# Designing an antibody Fv against a SnoaL-like protein

The target is a SnoaL-like domain-containing protein from an Actinomycetes bacterium.

Target sequence: MMAHMKPIETAKRYIELFNARKFTEMGELFAEDSLWESPSDTPATRGRDAIIDRYSAMAETITDMQMTDARFYELDNVVIVEMQTSNPDGPVGRVVDVFDIDNEGRISRMTGYAGPPRLS

Starting Fv, with heavy (HC) and light (LC) chains each numbered sequentially: VH: EVQLVQSGAEVKKPGESLKISCKGSGYRFRHHLIGWVRQMPGKGLEWMGVIDLPFSQTRYSPSFQGQVTISADKSISTAYLQWSSLKASDTAMYYCARAQLTGLYEPDYYYLDVWGKGTTVTVSS VL: QSVLTQPPSASGTPGQRVTISCSGSSSNIGGSYVYWYQQLPGTAPKLFIYRNSRRPSGVPDRFSGSKSGTSASLAISGLRSEDEADYYCAANDVSLRVFVFGTGTKVTVL

In silico complex, binder last:
Amino acid sequence: MMAHMKPIETAKRYIELFNARKFTEMGELFAEDSLWESPSDTPATRGRDAIIDRYSAMAETITDMQMTDARFYELDNVVIVEMQTSNPDGPVGRVVDVFDIDNEGRISRMTGYAGPPRLS
Amino acid sequence: EVQLVQSGAEVKKPGESLKISCKGSGYRFRHHLIGWVRQMPGKGLEWMGVIDLPFSQTRYSPSFQGQVTISADKSISTAYLQWSSLKASDTAMYYCARAQLTGLYEPDYYYLDVWGKGTTVTVSS
Amino acid sequence: QSVLTQPPSASGTPGQRVTISCSGSSSNIGGSYVYWYQQLPGTAPKLFIYRNSRRPSGVPDRFSGSKSGTSASLAISGLRSEDEADYYCAANDVSLRVFVFGTGTKVTVL
Repeated sequence: MMAHMKPIETAKRYIELFNARKFTEMGELFAEDSLWESPSDTPATRGRDAIIDRYSAMAETITDMQMTDARFYELDNVVIVEMQTSNPDGPVGRVVDVFDIDNEGRISRMTGYAGPPRLS
Repeated sequence: EVQLVQSGAEVKKPGESLKISCKGSGYRFRHHLIGWVRQMPGKGLEWMGVIDLPFSQTRYSPSFQGQVTISADKSISTAYLQWSSLKASDTAMYYCARAQLTGLYEPDYYYLDVWGKGTTVTVSS
Repeated sequence: QSVLTQPPSASGTPGQRVTISCSGSSSNIGGSYVYWYQQLPGTAPKLFIYRNSRRPSGVPDRFSGSKSGTSASLAISGLRSEDEADYYCAANDVSLRVFVFGTGTKVTVL
């Protein structure tokens, strides 16, 4: 069973599956009753199936985006990942994802933040 | 093929109510956004607002807030634009358009990629 | 209310290059992608340029878009009679949280 993956390994797997557009498989990283949040006025998404549906909808609209240059920070059951979003024309934004990992090694809550591209 | 089919032309009198429709096909309607655009006779395009169909949430242009209602029925893949009391100044062409997001976690960043043919609304005494 | 400013008209003879400017601000063109729409007489607008410079399938490569700072430009190379239409730029305005259209440019083929 994939139970007891380290929190950081779950976050790395999430990024791999997102970039591969394997959203059903990515959904298995989430707890059944998990919470997915994004900035501002958008209501939170609750539940694994709803989260998969949300990512599937995003893929229909954001077909060429990749998460790149990830930097990970882990403390206990929390992982923070800072990364770029890129398309073939280059960087388009920055994303910070905060993962709360439960005792089963699954994402119980994920909060995503977006900002401007990294300046390097 | 992605299509948006709008309801037919309307001729109304001031004070009457009206609800016009926009039916999407050829894609997963409930996964996208639908925007509404007004074009008064001989004038340019004016953004009226948008509905985020996954969450059934609407955002309105300040110029149209409180003047119209944007809604949808996901079970029949249809969005609506509605007035409770029409004015002569509402005489215009009304387009619906599908919106595509351009950013992760950024629901206010989109563009209108597929347009309906429009519904002409004429309001006169 | 926020608007993107375009010249009201532009013209050229067949084969010429026509450019249409679109002027905005740091909260719209400066902070988001620029889009261009063609509206032929009596028809709905059609997306011609997205993400500043990309063309959807079916749009001729003689149409090109660019952006610099708070301004954008649409260029039509090898102007043809079928290009006679109204052209609108558009962008999101990040401060007002609205989608804004330009004032529109009528292109005439002489």

Every structure here is modeled, and every binding outcome is a prediction drawn from those models rather than a measurement.

## HC CDR3 and LC CDR2

Design 1 makes the edits HC L101F and T102S in CDR3, where L101 rests against target I62 and T102 only grazes target I62 and M65. Following these edits, predicted binding is reduced. The complex cannot be modeled reliably, so no contacts explain the loss. The starting Fv remains the template, the best design so far, on which the next is built.

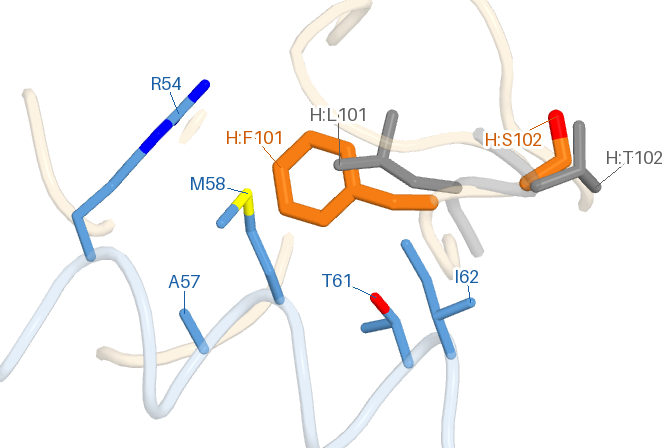
HC L101F and T102S near target M58, T61 and I62, with old side chains gray, new ones orange and target residues blue. Here and below, any dashes link polar atoms that lie close in one sampled model; the description keeps to bonds found in a majority of the models.

Design 2 makes LC R54N in CDR2, replacing an arginine that forms a salt bridge with target D89. Bearing this edit, the Fv is predicted to bind less strongly, and the template stays. Its placement on the target is uncertain, but a short, neutral asparagine probably cannot replace the attraction between opposite charges.

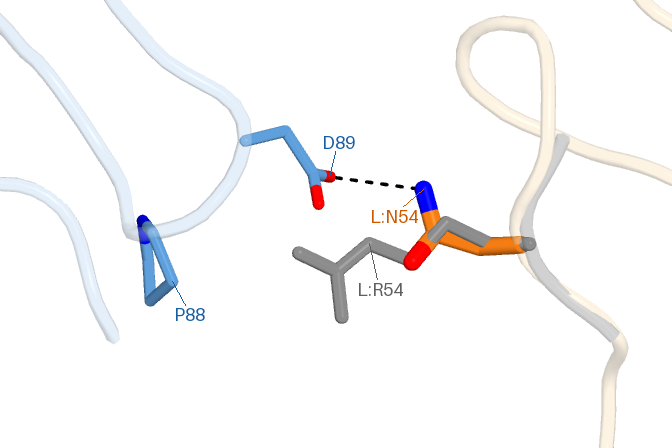
LC R54N beside target P88 and D89.

## HC CDR1 and CDR2 along the target helix

Design 3 combines HC H31V in CDR1 with HC P54Y in CDR2. The histidine hydrogen-bonds to target D53 and E60 and lies against A57, while the proline has no consistent contact. Swap in both and the Fv ends up a far stronger predicted binder, becoming the template.

HC V31 keeps the packing against target A57 and E60. HC Y54 covers target R54 and A57 and hydrogen-bonds to D53 and the R54 backbone. An aromatic ring reaching the helix plausibly adds buried surface, though neither edit is tested alone.

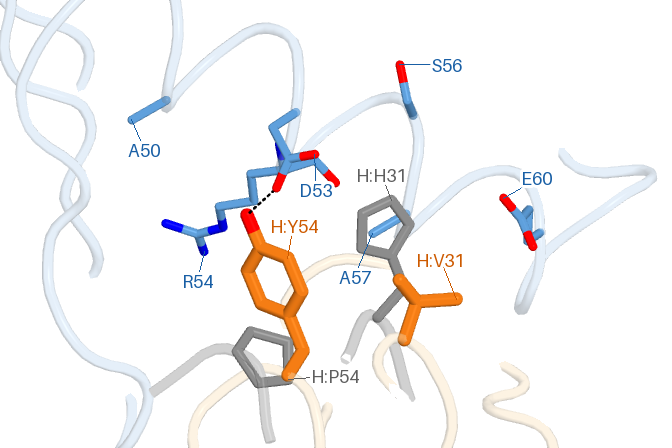
HC H31V and P54Y against target D53, R54, A57 and E60.

Design 4 pairs HC Y54F, on that helix-binding tyrosine, with HC Y109Q in CDR3, where the old ring touches target P117 and L119. Following these edits, modeled binding is weaker, and both are dropped. HC F54 touches target D53 and R54 without hydrogen bonds, and HC Q109 finds no lasting partner. LC contacts with target N87 and L119 also disappear. Either edit could be responsible.

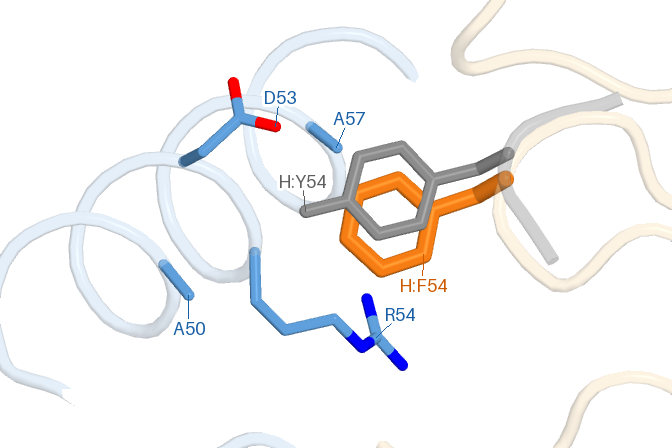
HC Y54F with target A50, D53, R54 and A57.

Design 5 makes HC F55R in CDR2, where the phenylalanine lies against target T42, P43 and R54. Bearing the arginine, the Fv is expected to bind more strongly and becomes the template. HC R55 still touches target P43 and adds a salt bridge to D41. That pairing seems to outweigh both the nearby positive charge of target R54 and the loss of bonds from HC R30 and Y54 to target D53.

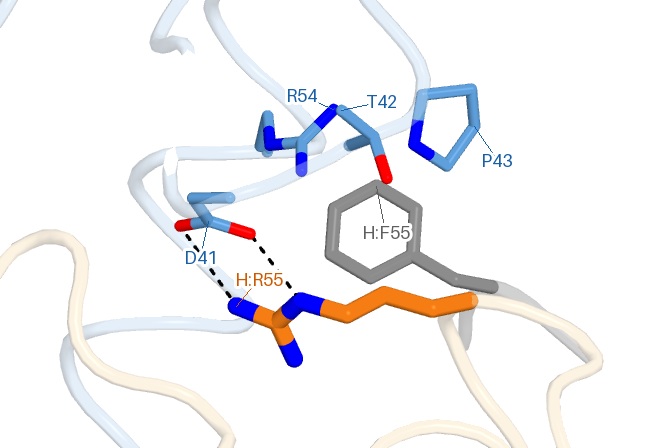
HC F55R among target D41, T42, P43 and R54.

Design 6 combines HC Y54N and L101P. The tyrosine covers target R54 and A57, while the leucine touches target T61 and I62 and shares a backbone hydrogen bond with T61. Swap these in and the Fv ends up a far weaker predicted binder, so the template holds.

HC N54 only brushes target R54, and HC P101 loses both target I62 and the backbone bond. Proline has no amide hydrogen to donate, and asparagine offers less surface than a ring, so both may contribute.

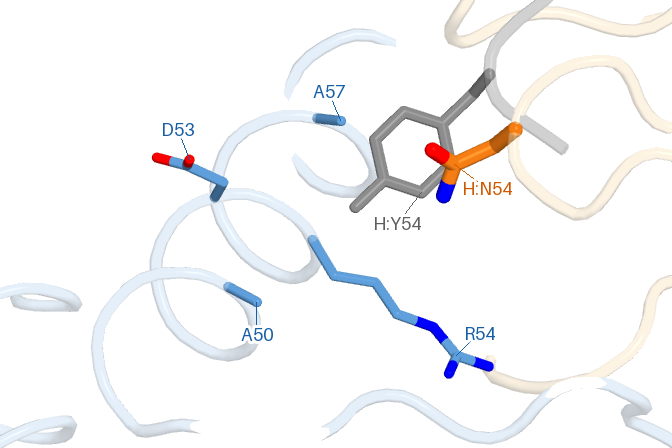
HC Y54N facing target D53, R54 and A57.

## HC CDR3 and the LC loops

Design 7 makes HC L104W and P107G. The leucine sits among target F18, M58, T85 and V95, and the proline touches target D41. Following these edits, computed binding falls sharply, and neither is kept.

HC W104 retains target F18 and M58 but shifts toward Y55, A59, I62 and M65. HC G107 loses contact, and the HC L101 backbone bond breaks. The bulky ring may displace the loop, and the flexible glycine may loosen it.

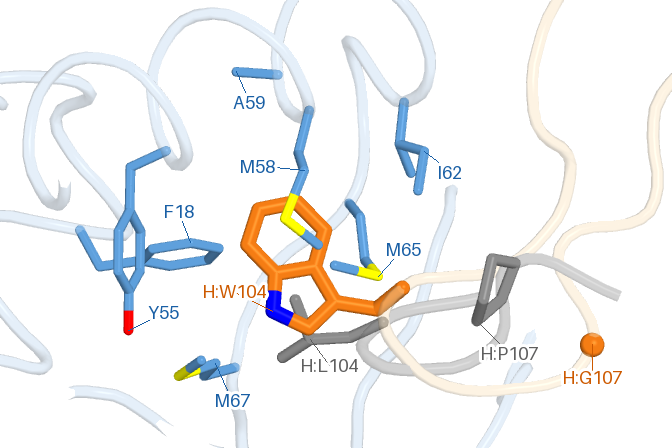
HC L104W and P107G, with target F18, Y55, M58, I62 and M65.

Design 8 makes LC G31V and S32E in CDR1. Both old residues skim target L119, and the glycine also skims P117. Bearing these edits, the Fv binds with about the same predicted strength, so the template stays. LC E32 gains a salt bridge to target R118, while LC V31 remains marginal. A charge pair at the rim may earn little because water competes for both partners.

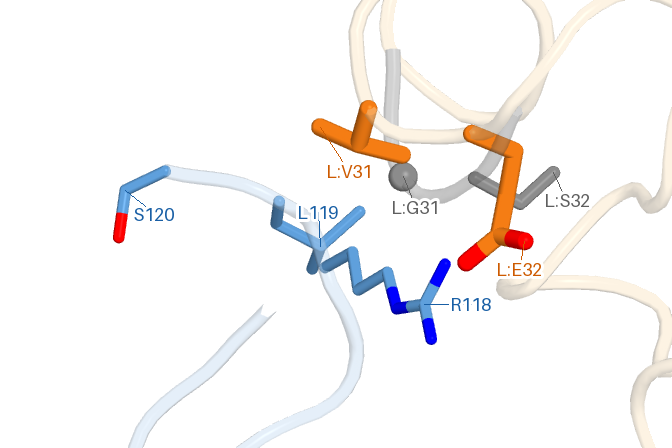
LC G31V and S32E near target R118, L119 and S120.

Design 9 combines HC G103R and Y109F. The glycine lightly touches target I62 and M65, and the tyrosine rests on target P117. Swap in the pair and the Fv ends up a stronger predicted binder and the new template.

HC R103 reaches target V92, whereas HC F109 has no stable contact. LC Y33 and R51 now engage target N87, and LC R51 forms a salt bridge with target D64. Packing by arginine's long side chain and a better seated LC may explain the gain, but the edits are not separated.

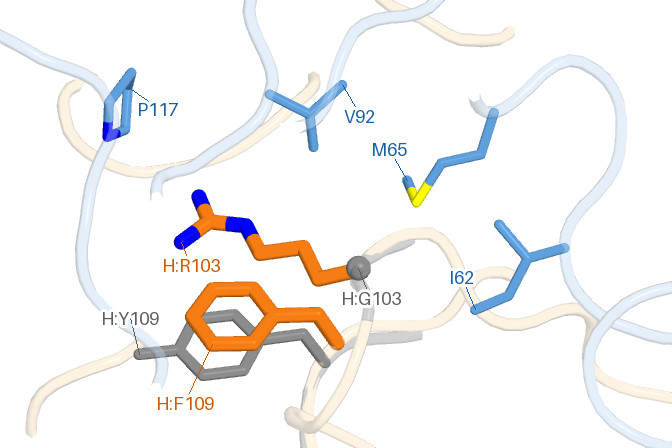
HC G103R and Y109F with target I62, M65, V92 and P117.

Design 10 makes HC P107N and LC R54Y, replacing the proline against target D41 and the arginine paired with target D89. Following these edits, predicted binding is reduced, and the template is retained. HC N107 loses contact. LC Y54 touches and hydrogen-bonds to target D89 but carries no charge. Together with design 2, this suggests that D89 prefers a positive partner, although losing the proline may also matter.

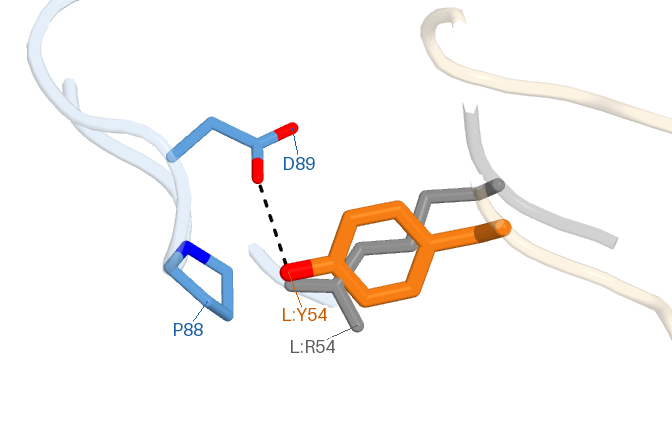
LC R54Y beside target P88 and D89.

Design 11 pairs HC V31A with LC Y33R in CDR1. The valine touches target A57 and E60, and the tyrosine hydrogen-bonds to target N87. Bearing both edits, the Fv has essentially unchanged modeled affinity, and neither is carried forward. HC A31 keeps only target A57, while LC R33 bonds to the backbone of target G90 and P91. Gains and losses may cancel, or both positions may be tolerant.

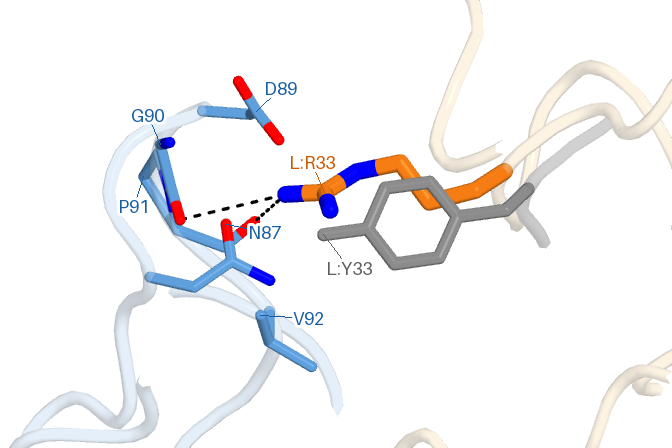
LC Y33R near target N87, G90 and P91.

## HC CDR2 between helix and loop

Design 12 makes HC Y54F alone, removing the hydroxyl from a tyrosine that covers target R54 and A57 and bonds to the R54 backbone. Swap it in and the Fv is predicted to bind much like the template, which stays.

HC F54 lies against target D53, R54 and A57 without that bond, so the ring appears to matter more than the hydroxyl. This points toward HC Y109Q as the liability in design 4, although the template has since changed.

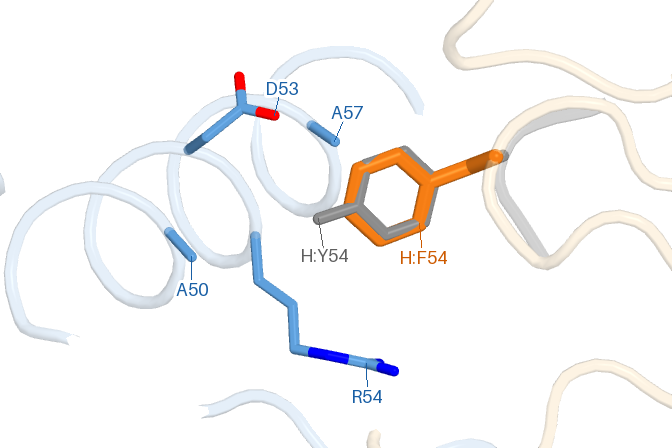
HC Y54F against target D53, R54 and A57.

Design 13 makes HC R55Y and R103S, replacing the arginines that pair with target D41 and touch target V92, respectively. Following these edits, predicted binding is greatly reduced, and both are discarded.

HC Y55 lies against target T42, P43 and R54 and hydrogen-bonds to R54, while HC S103 hardly reaches the target. HC Q57 loses its bonds to target T42. Losing charge at one position and reach at the other is a likely cause, even though LC R97 picks up target D41.

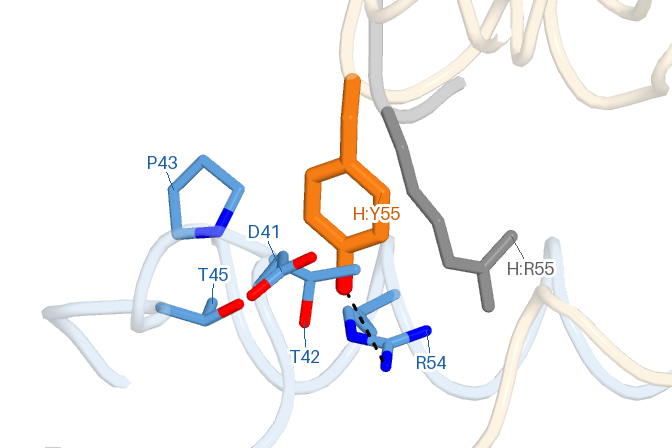
HC R55Y among target D41, T42, P43 and R54.

## HC CDR3 at the target strands and helix end

Design 14 combines HC Y105P and P107R. The tyrosine nestles among target W36, S38, V95, D97, G112 and A114, hydrogen-bonding to D97 and, through its backbone, to S40. The old proline touches target D41. Bearing these edits, the Fv is predicted to bind far less strongly, so the template stands.

HC P105 keeps only target A114, and HC R107 merely grazes target T61. Vacating the tyrosine's site is probably costly, though either edit could also reshape the loop.

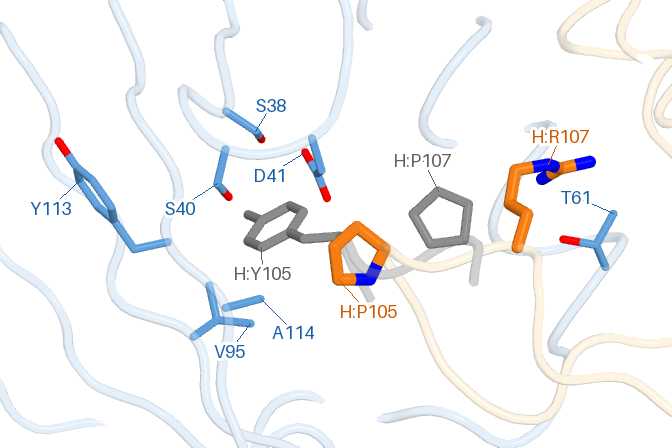
HC Y105P and P107R with target S38, S40, D41, T61, V95 and A114.

Design 15 makes HC L101Q, where the leucine touches target T61 and I62 and bonds backbone to backbone with T61. Swap in glutamine and predicted binding ends up about level with the template, which is kept. HC Q101 preserves the backbone bond and the contact with target I62, and adds a hydrogen bond to T61. Backbone geometry may therefore count for more here than side-chain hydrophobicity.

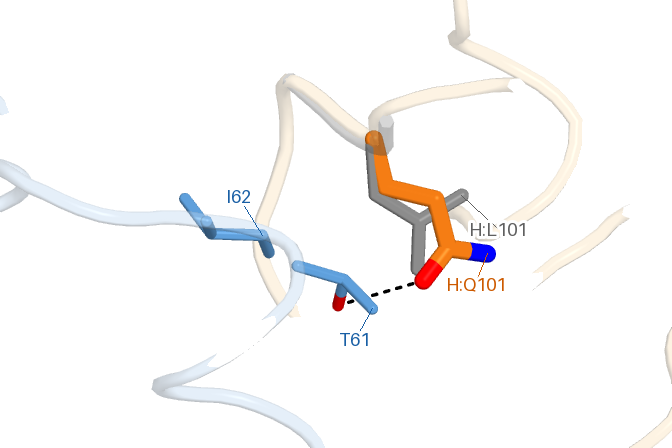
HC L101Q beside target T61 and I62.

## The whole interface

The best design overall is design 9, which carries HC H31V, P54Y, F55R, G103R and Y109F. Its interface is modeled with confidence, and it is predicted to bind far more strongly than the starting Fv.

Final sequence: VH: EVQLVQSGAEVKKPGESLKISCKGSGYRFRVHLIGWVRQMPGKGLEWMGVIDLYRSQTRYSPSFQGQVTISADKSISTAYLQWSSLKASDTAMYYCARAQLTRLYEPDFYYLDVWGKGTTVTVSS VL: QSVLTQPPSASGTPGQRVTISCSGSSSNIGGSYVYWYQQLPGTAPKLFIYRNSRRPSGVPDRFSGSKSGTSASLAISGLRSEDEADYYCAANDVSLRVFVFGTGTKVTVL

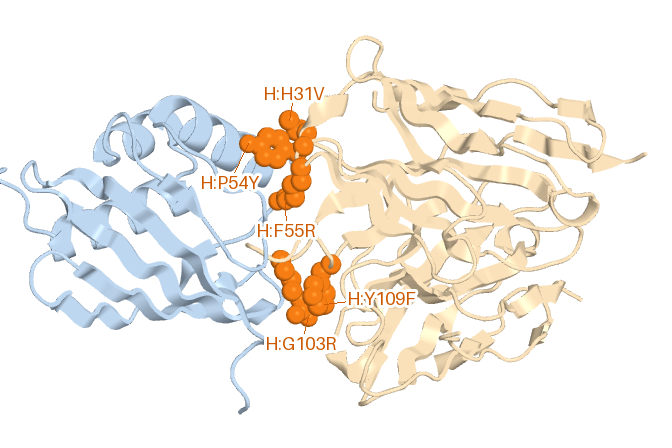
The final complex, with the target pale blue, the Fv pale orange and side chains that differ from the start as orange spheres.

The predictions favor an HC CDR3 that sets Y105 against the target strands, bonded to target D97, with a moderately sized hydrophobe, HC L104, beside target M58. HC 101 can be leucine or glutamine, both of which keep the backbone bond to target T61. HC R103 and F109 are favored as a pair. Along the target helix, the preference is for an aromatic ring at HC 54, with or without a hydroxyl, and a small nonpolar residue at HC 31.

The target's acidic loops favor positive partners: HC R55 for target D41, LC R54 for target D89, and LC R51 for target D64 and D89. Extra polar contacts from LC CDR1 bring no clear predicted gain.

The predictions argue against removing the charge at HC 55 or LC 54. On the evidence of paired edits, they also disfavor proline at HC 101 or 105, bulky rings at HC 101 or 104, amide side chains at HC 54 or 109, and replacing HC P107.